# Substitutions in a minibinder against the toxin RelG

The surface of RelG covered by this binder is formed by two helices and the neighbouring strands, where hydrophobic side chains lie among charged and polar ones. RelG is a bacterial toxin, and the binder is a helical miniprotein of 67 residues.

Target sequence: MHYEVVYEKKAIKSLSKLDKGQQRMIMGWITKNLVQTDNPRQQGKALKGELKEYWRYRVGNYRLLADIDDDAIKIILIQIGHRKDIYSK

Starting binder sequence: MGFMDVLAAYATLVAAGAGRNPRLARRVERLYRALMRMLRQLRREGEPFAATYERVVTRYYRRFRRQ

Modelled complex:
């Protein structure tokens, strides 16, 4: 099965705040590793605690927060943040 | 105003249910047209992710039309 990558508004907003070089680096990584993948968990880690149903990818200094929906065969990118970002609430 | 800024504003409006509000719906339509113009320019410039961005735009537009 080949997963589709879907971008939530918060992920799009995060990308819009990055310079063009960082946008291209992140988009290139997503295209290479996630678009049409048959193994969305080959990279990244399951999160723990209150975010335990979510997956996290690492791209350089950035982290991609994802919801991997195996029923819909989609990788839902929820948020993109710098590793020092405060998305851990 | 860059493409990603316009895309973010557009996606935000659609996610908030803008199609249910006539004023916001007109804004979504204007942003959609602007995004499609920008995509034509990005393709001429050889943007490697133009197809991906178009899919994002059209997926949100379908969501908007169902509101």

Every structure and binding outcome here is computed, with nothing measured in an experiment. Each mutant is made from the running best, initially the starting design, and compared with it. Target residues are always marked as RelG's, and all others belong to the binder.

## The first and third helices of the binder

What does Ala11 to Leu do in the first helix? The starting design has no reliable placement on RelG, so the alanine's partners are unknown.

Prediction: The mutant ranks lower, and its placement is also uncertain. Leucine adds hydrophobic bulk, but there are no dependable contacts to explain the loss.

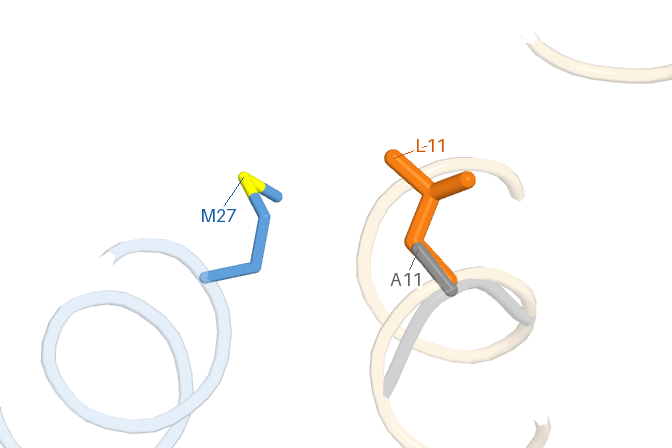
Ala11 to Leu near RelG Met27, with the old binder laid onto the new pose, the old side chain gray, the new one orange and target residues blue. Only one of the repeated predictions is pictured each time, with dashes for its possible hydrogen bonds; the description keeps to bonds found in a majority of the models.

How does Met4 to Gln fare near the start of that helix, where the methionine has no established partners?

Prediction: It is expected to hurt. Glutamine offers a polar amide in place of a hydrophobic chain of similar length. The complex remains unsettled, so blaming that polarity is only a guess.

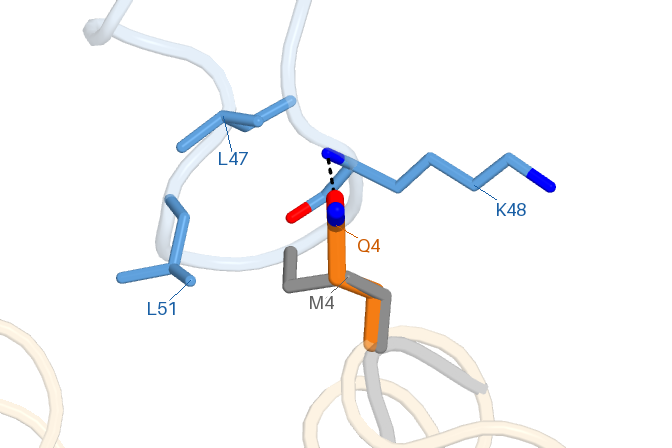
Met4 to Gln with RelG Leu47, Lys48 and Leu51, the old binder overlaid on the new pose.

What follows from Tyr60 to Trp in the third helix, with the tyrosine's contacts likewise undefined?

Prediction: The substitution is predicted to impair binding. Tryptophan enlarges the ring and removes the hydroxyl, but the model is too uncertain to say which matters.

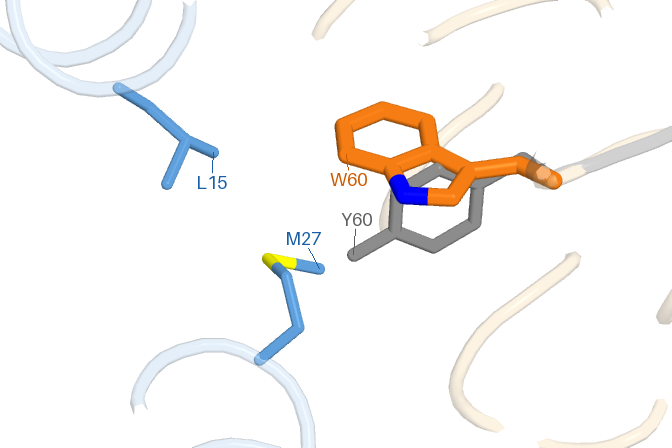
Tyr60 to Trp with RelG Leu15 and Met27, the old binder overlaid on the new pose.

What about Leu7 to Glu, at a first-helix position whose partners cannot be assigned?

Prediction: This mutant ranks lower and has no clear docking arrangement. Charge is costly if it becomes buried, which is one possible reason.

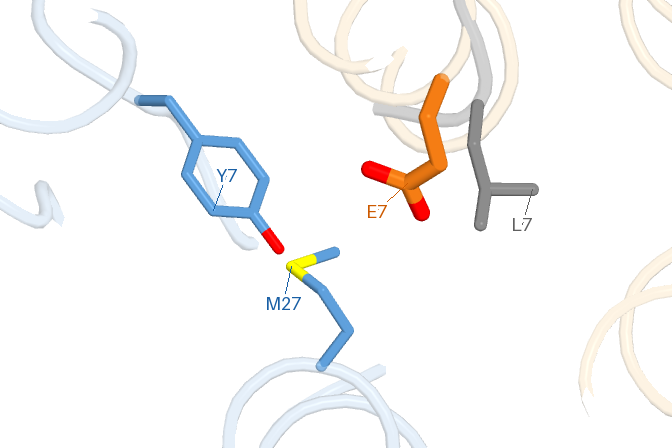
Leu7 to Glu with RelG Tyr7 and Met27, the old binder overlaid on the new pose.

Back at the methionine, whose contacts are unknown, what does Met4 to Ser do?

Prediction: It is predicted to be damaging, and the placement stays doubtful. Serine, like glutamine, gives up hydrophobic surface that this position may need.

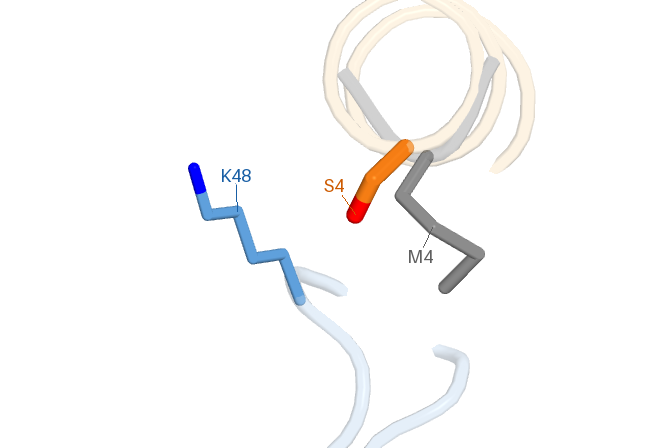
Met4 to Ser near RelG Lys48, the old binder overlaid on the new pose.

How does Ala15 to Gly fare late in the first helix, where no partner is established?

Prediction: It ranks below the running best, without a trustworthy pose. Glycine removes a methyl group and tends to loosen helices, and either effect could contribute.

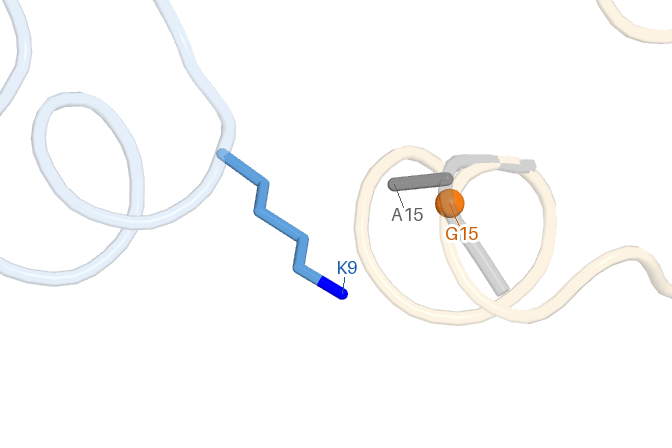
Ala15 to Gly beside RelG Lys9.

What if the same alanine becomes a large aromatic residue, through Ala15 to Trp?

Prediction: This too is expected to hurt, and the docking is unresolved. With both glycine and tryptophan ranking lower, the position may prefer a small, helix-favoring side chain.

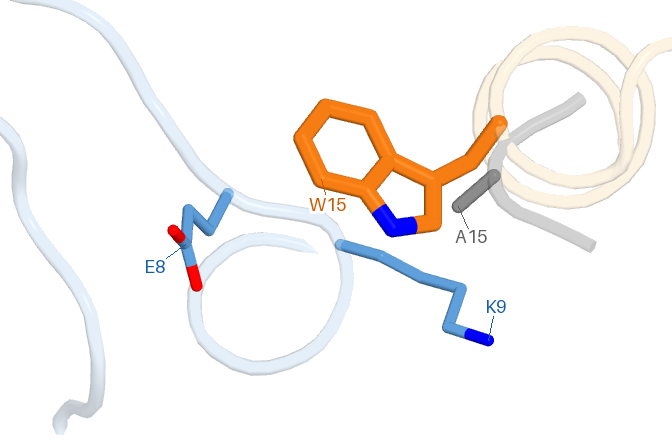
Ala15 to Trp beside RelG Glu8 and Lys9.

What comes of Met4 to Tyr, which puts a ring in place of the flexible chain whose partners remain undefined?

Prediction: Binding is predicted to be impaired, again with no dependable contacts. Methionine outranks glutamine, serine and tyrosine, perhaps because it is both nonpolar and pliable.

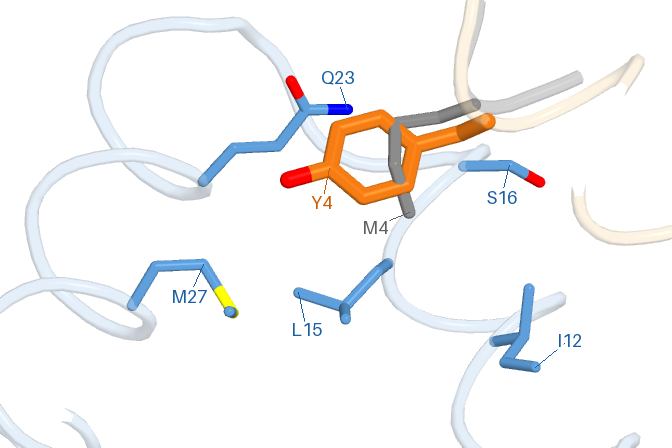
Met4 to Tyr among RelG Ile12, Leu15, Ser16, Gln23 and Met27.

How does the first helix respond to Ala8 to Trp, at another alanine with no assignable contacts?

Prediction: The substitution is predicted to be tolerated, ranking about the same. Neither design docks convincingly, so this says little about the room available. The starting design remains the running best.

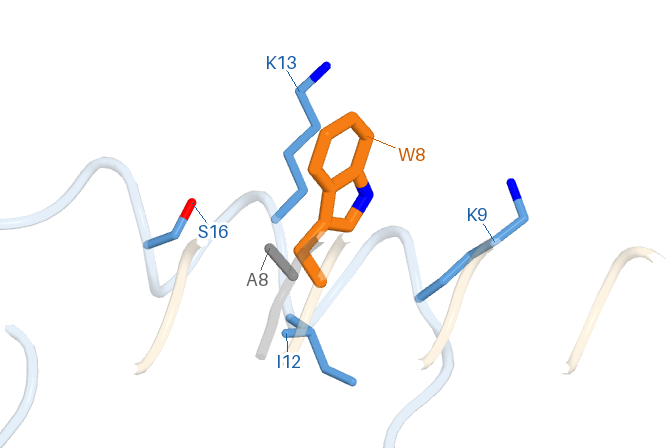
Ala8 to Trp with RelG Lys9, Ile12, Lys13 and Ser16.

## The third helix and the RelG strands

What does Val56 to Ile do in the third helix, where the valine's partners are uncertain?

Prediction: The mutant ranks far higher and becomes the running best. The binder now takes a well-defined position, with Ile56 resting against RelG Tyr7. Isoleucine keeps valine's branching and adds one carbon, which probably lets it fit more closely against the aromatic ring. Ile56 is carried forward.

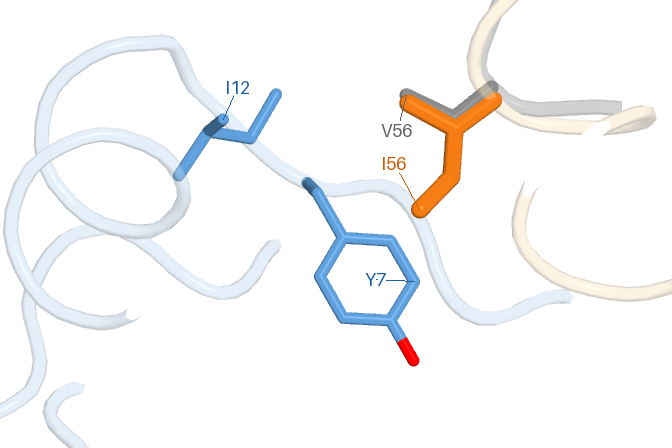
Val56 to Ile with RelG Tyr7 and Ile12.

What is the effect of Arg59 to Gln, one turn along? The arginine forms a salt bridge with RelG Glu4, lies against RelG Val6 and sits near the like charge of RelG Lys74.

Prediction: It is predicted to be damaging. Gln59 hydrogen-bonds to RelG Glu4, and Thr12 gains contact with RelG Lys9, but the salt bridge and the contact with RelG Val6 disappear. Those interactions seem to be worth more than relief from the nearby positive charge.

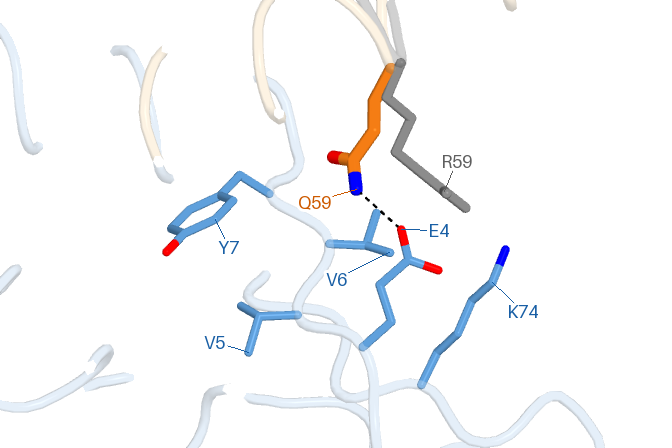
Arg59 to Gln with RelG Glu4, Val6, Tyr7 and Lys74.

How does Thr52 to Trp fare earlier in this helix, where the threonine nestles against RelG Tyr7 and Met27?

Prediction: It is expected to hurt severely, and the binder loses its defined placement. The large indole probably cannot fit where threonine sits between a RelG strand and helix.

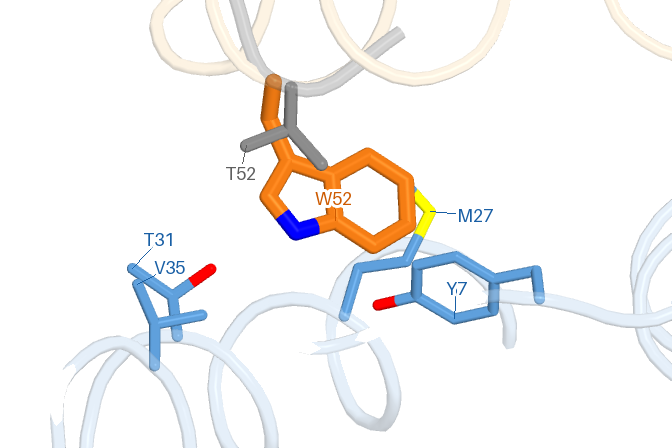
Thr52 to Trp with RelG Tyr7, Met27, Thr31 and Val35.

## The start of the first helix

What does Met4 to Tyr do with Ile56 present? The methionine now lies against Leu15 and Ser16 on a RelG helix.

Prediction: The mutant ranks far lower, and its docking becomes unreliable. A rigid ring may be unable to follow a surface to which methionine can mould itself. Together with the earlier polar replacements, this suggests a need for flexible hydrophobic packing.

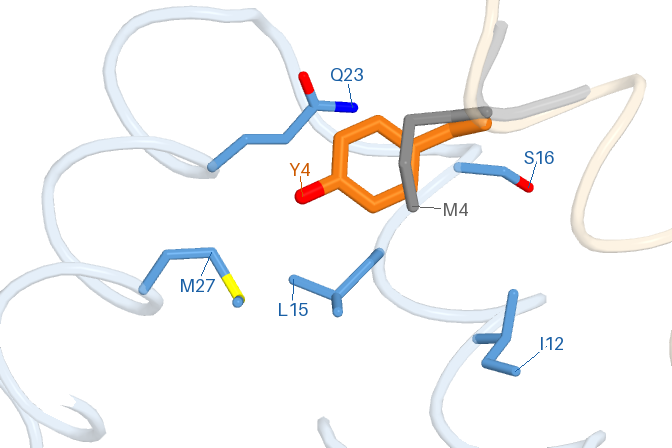
Met4 to Tyr with RelG Ile12, Leu15, Ser16, Gln23 and Met27.

What about Asp5 to Ser next door, where the aspartate only grazes RelG Ser16?

Prediction: The substitution is predicted to improve binding, and it joins Ile56 in the running best. Ser5 also just brushes RelG Ser16. Elsewhere, Ala8 gains contact with RelG Ile12, while Thr52 loses contact with RelG Met27. The benefit may come from removing a charge at the rim or from a small shift in seating, since serine makes no new interaction itself.

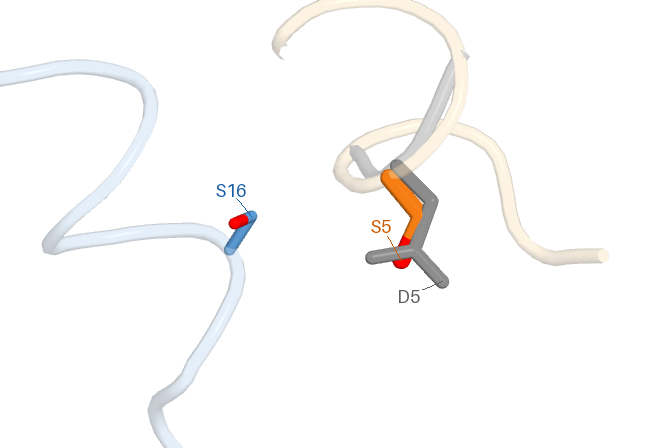
Asp5 to Ser beside RelG Ser16.

## The later turns of the third helix

What happens with Thr58 to Leu, at a position that makes no lasting contact with RelG?

Prediction: The ranking is essentially unchanged, and the substitution is not kept. Leucine does not engage the target either. Although it generally favors helices more than threonine does, that brings no evident benefit here.

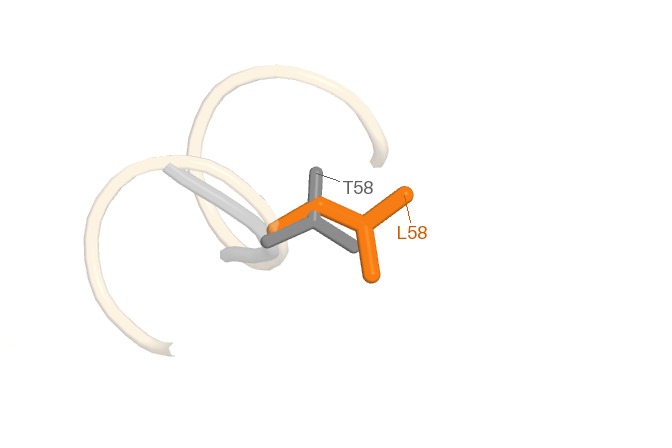
Thr58 to Leu, with no RelG residue close enough to be drawn.

How does Tyr60 to Trp fare in the running best? The tyrosine hydrogen-bonds to the backbone of RelG Tyr7 and Lys9 and leans on RelG Ile12.

Prediction: It is predicted to be highly damaging, leaving no dependable pose. Tyrosine's hydroxyl can both donate and accept hydrogen bonds, whereas tryptophan's ring NH only donates, and from a different position. The larger ring probably cannot reproduce this fit to the backbone, which agrees with its lower rank in the starting design.

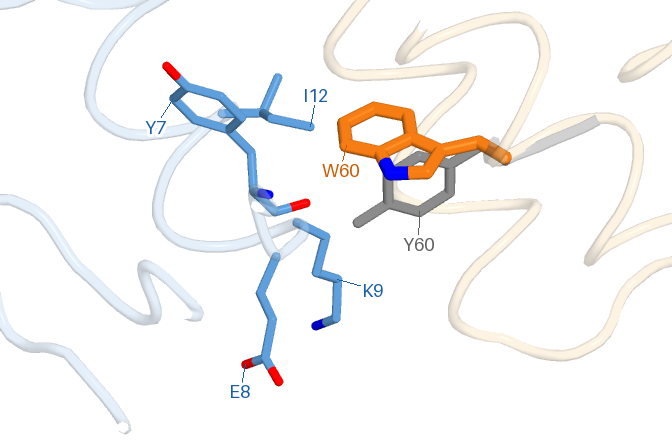
Tyr60 to Trp with RelG Tyr7, Glu8, Lys9 and Ile12, the mutant laid onto the earlier design's pose.

## Positions facing the RelG helices

What does Ala8 to Leu do where the first-helix alanine sits against RelG Ile12 and Lys13?

Prediction: The mutant ranks lower. Leu8 keeps the same partners, Thr12 picks up RelG Lys9 and Thr52 regains RelG Met27, but Ala15 parts from RelG Lys9. Extra bulk may nudge the helix into a less favorable seat. Tryptophan is tolerated here in the starting design, but that design may have no settled fit to disturb.

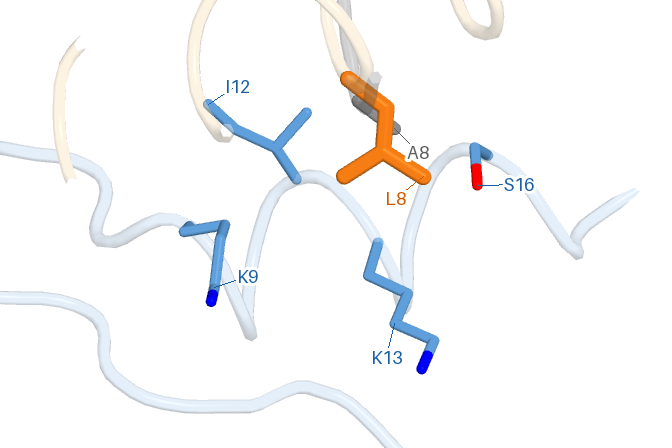
Ala8 to Leu with RelG Lys9, Ile12, Lys13 and Ser16.

What follows from Thr52 to Asn in the third helix, where the threonine now touches only RelG Tyr7?

Prediction: It is predicted to impair binding. Asn52 leaves RelG Tyr7, meets RelG Met27 and hydrogen-bonds to RelG Thr31. Met4 also reaches RelG Gln23, while Ala8 loses RelG Ile12. The new hydrogen bond apparently does not repay the lost packing. Given the tryptophan result, a compact side chain with some nonpolar surface seems to suit this spot.

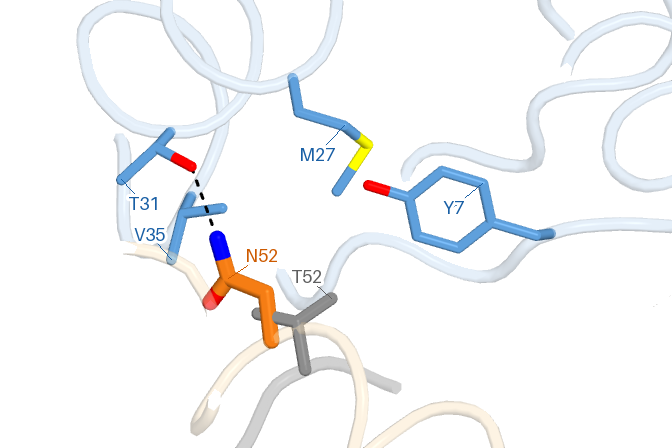
Thr52 to Asn with RelG Tyr7, Met27, Thr31 and Val35.

## The second helix

How does Ala34 to Arg fare in the second helix, where the alanine has no persistent contact with RelG?

Prediction: It is predicted to be advantageous and is kept in the running best. Arg34 has no steady partner on the target either, although Met4 gains contact with RelG Gln23. An effect on the binder's own fold or surface charge is possible, but the contacts do not explain the gain.

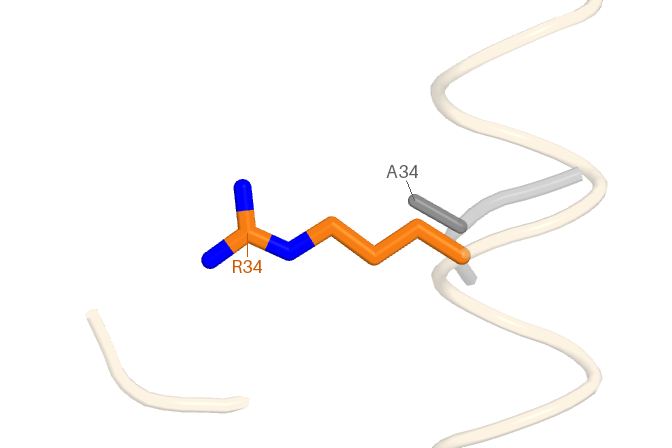
Ala34 to Arg, with no RelG residue close enough to be drawn.

## The whole interface

The best design overall combines Val56 to Ile, Asp5 to Ser and Ala34 to Arg. It ranks far higher than the starting design, and its interface is predicted with confidence.

Final binder sequence: MGFMSVLAAYATLVAAGAGRNPRLARRVERLYRRLMRMLRQLRREGEPFAATYERIVTRYYRRFRRQ

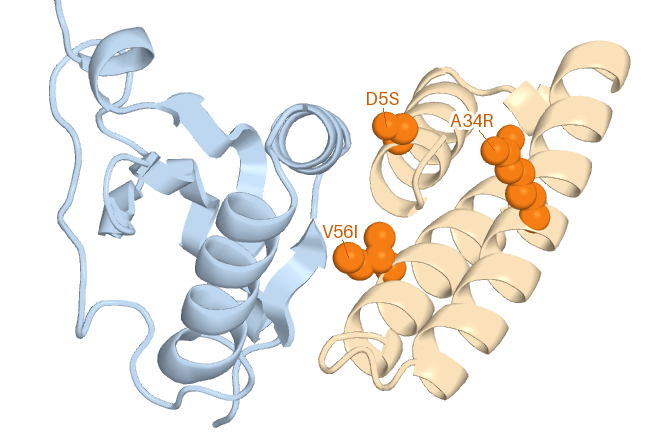
The final complex, with RelG pale blue, the binder pale orange and side chains that differ from the start as orange spheres.

The predictions favor a binder whose third helix fits closely along the strand bearing RelG Tyr7. Isoleucine at position 56, the source of the largest gain, and a compact threonine at 52 both meet that tyrosine. Arginine at 59 pairs with RelG Glu4 and covers RelG Val6. Tyrosine at 60 hydrogen-bonds to the target backbone while resting on RelG Ile12.

On the first helix, the predictions favor a flexible, hydrophobic methionine at position 4, against RelG Leu15, Ser16 and Gln23, and leucine at 7, against RelG Ile12. Small alanines suit position 8, facing RelG Ile12 and Lys13, and position 15, facing RelG Lys9. In the loop before the third helix, Pro48 touches RelG Arg24 and Phe49 covers RelG Arg24, Met27 and Gly28, though no mutant tests either. Outside this core, serine at 5 and arginine at 34 are favored for less clear reasons.

The substitutions predicted to be most damaging put larger aromatic side chains at positions 4, 52 and 60. The predictions also disfavor polar replacements for Met4, a negative charge at 7, leucine at 8 or 11, glycine or tryptophan at 15, asparagine at 52 and giving up the salt bridge at 59.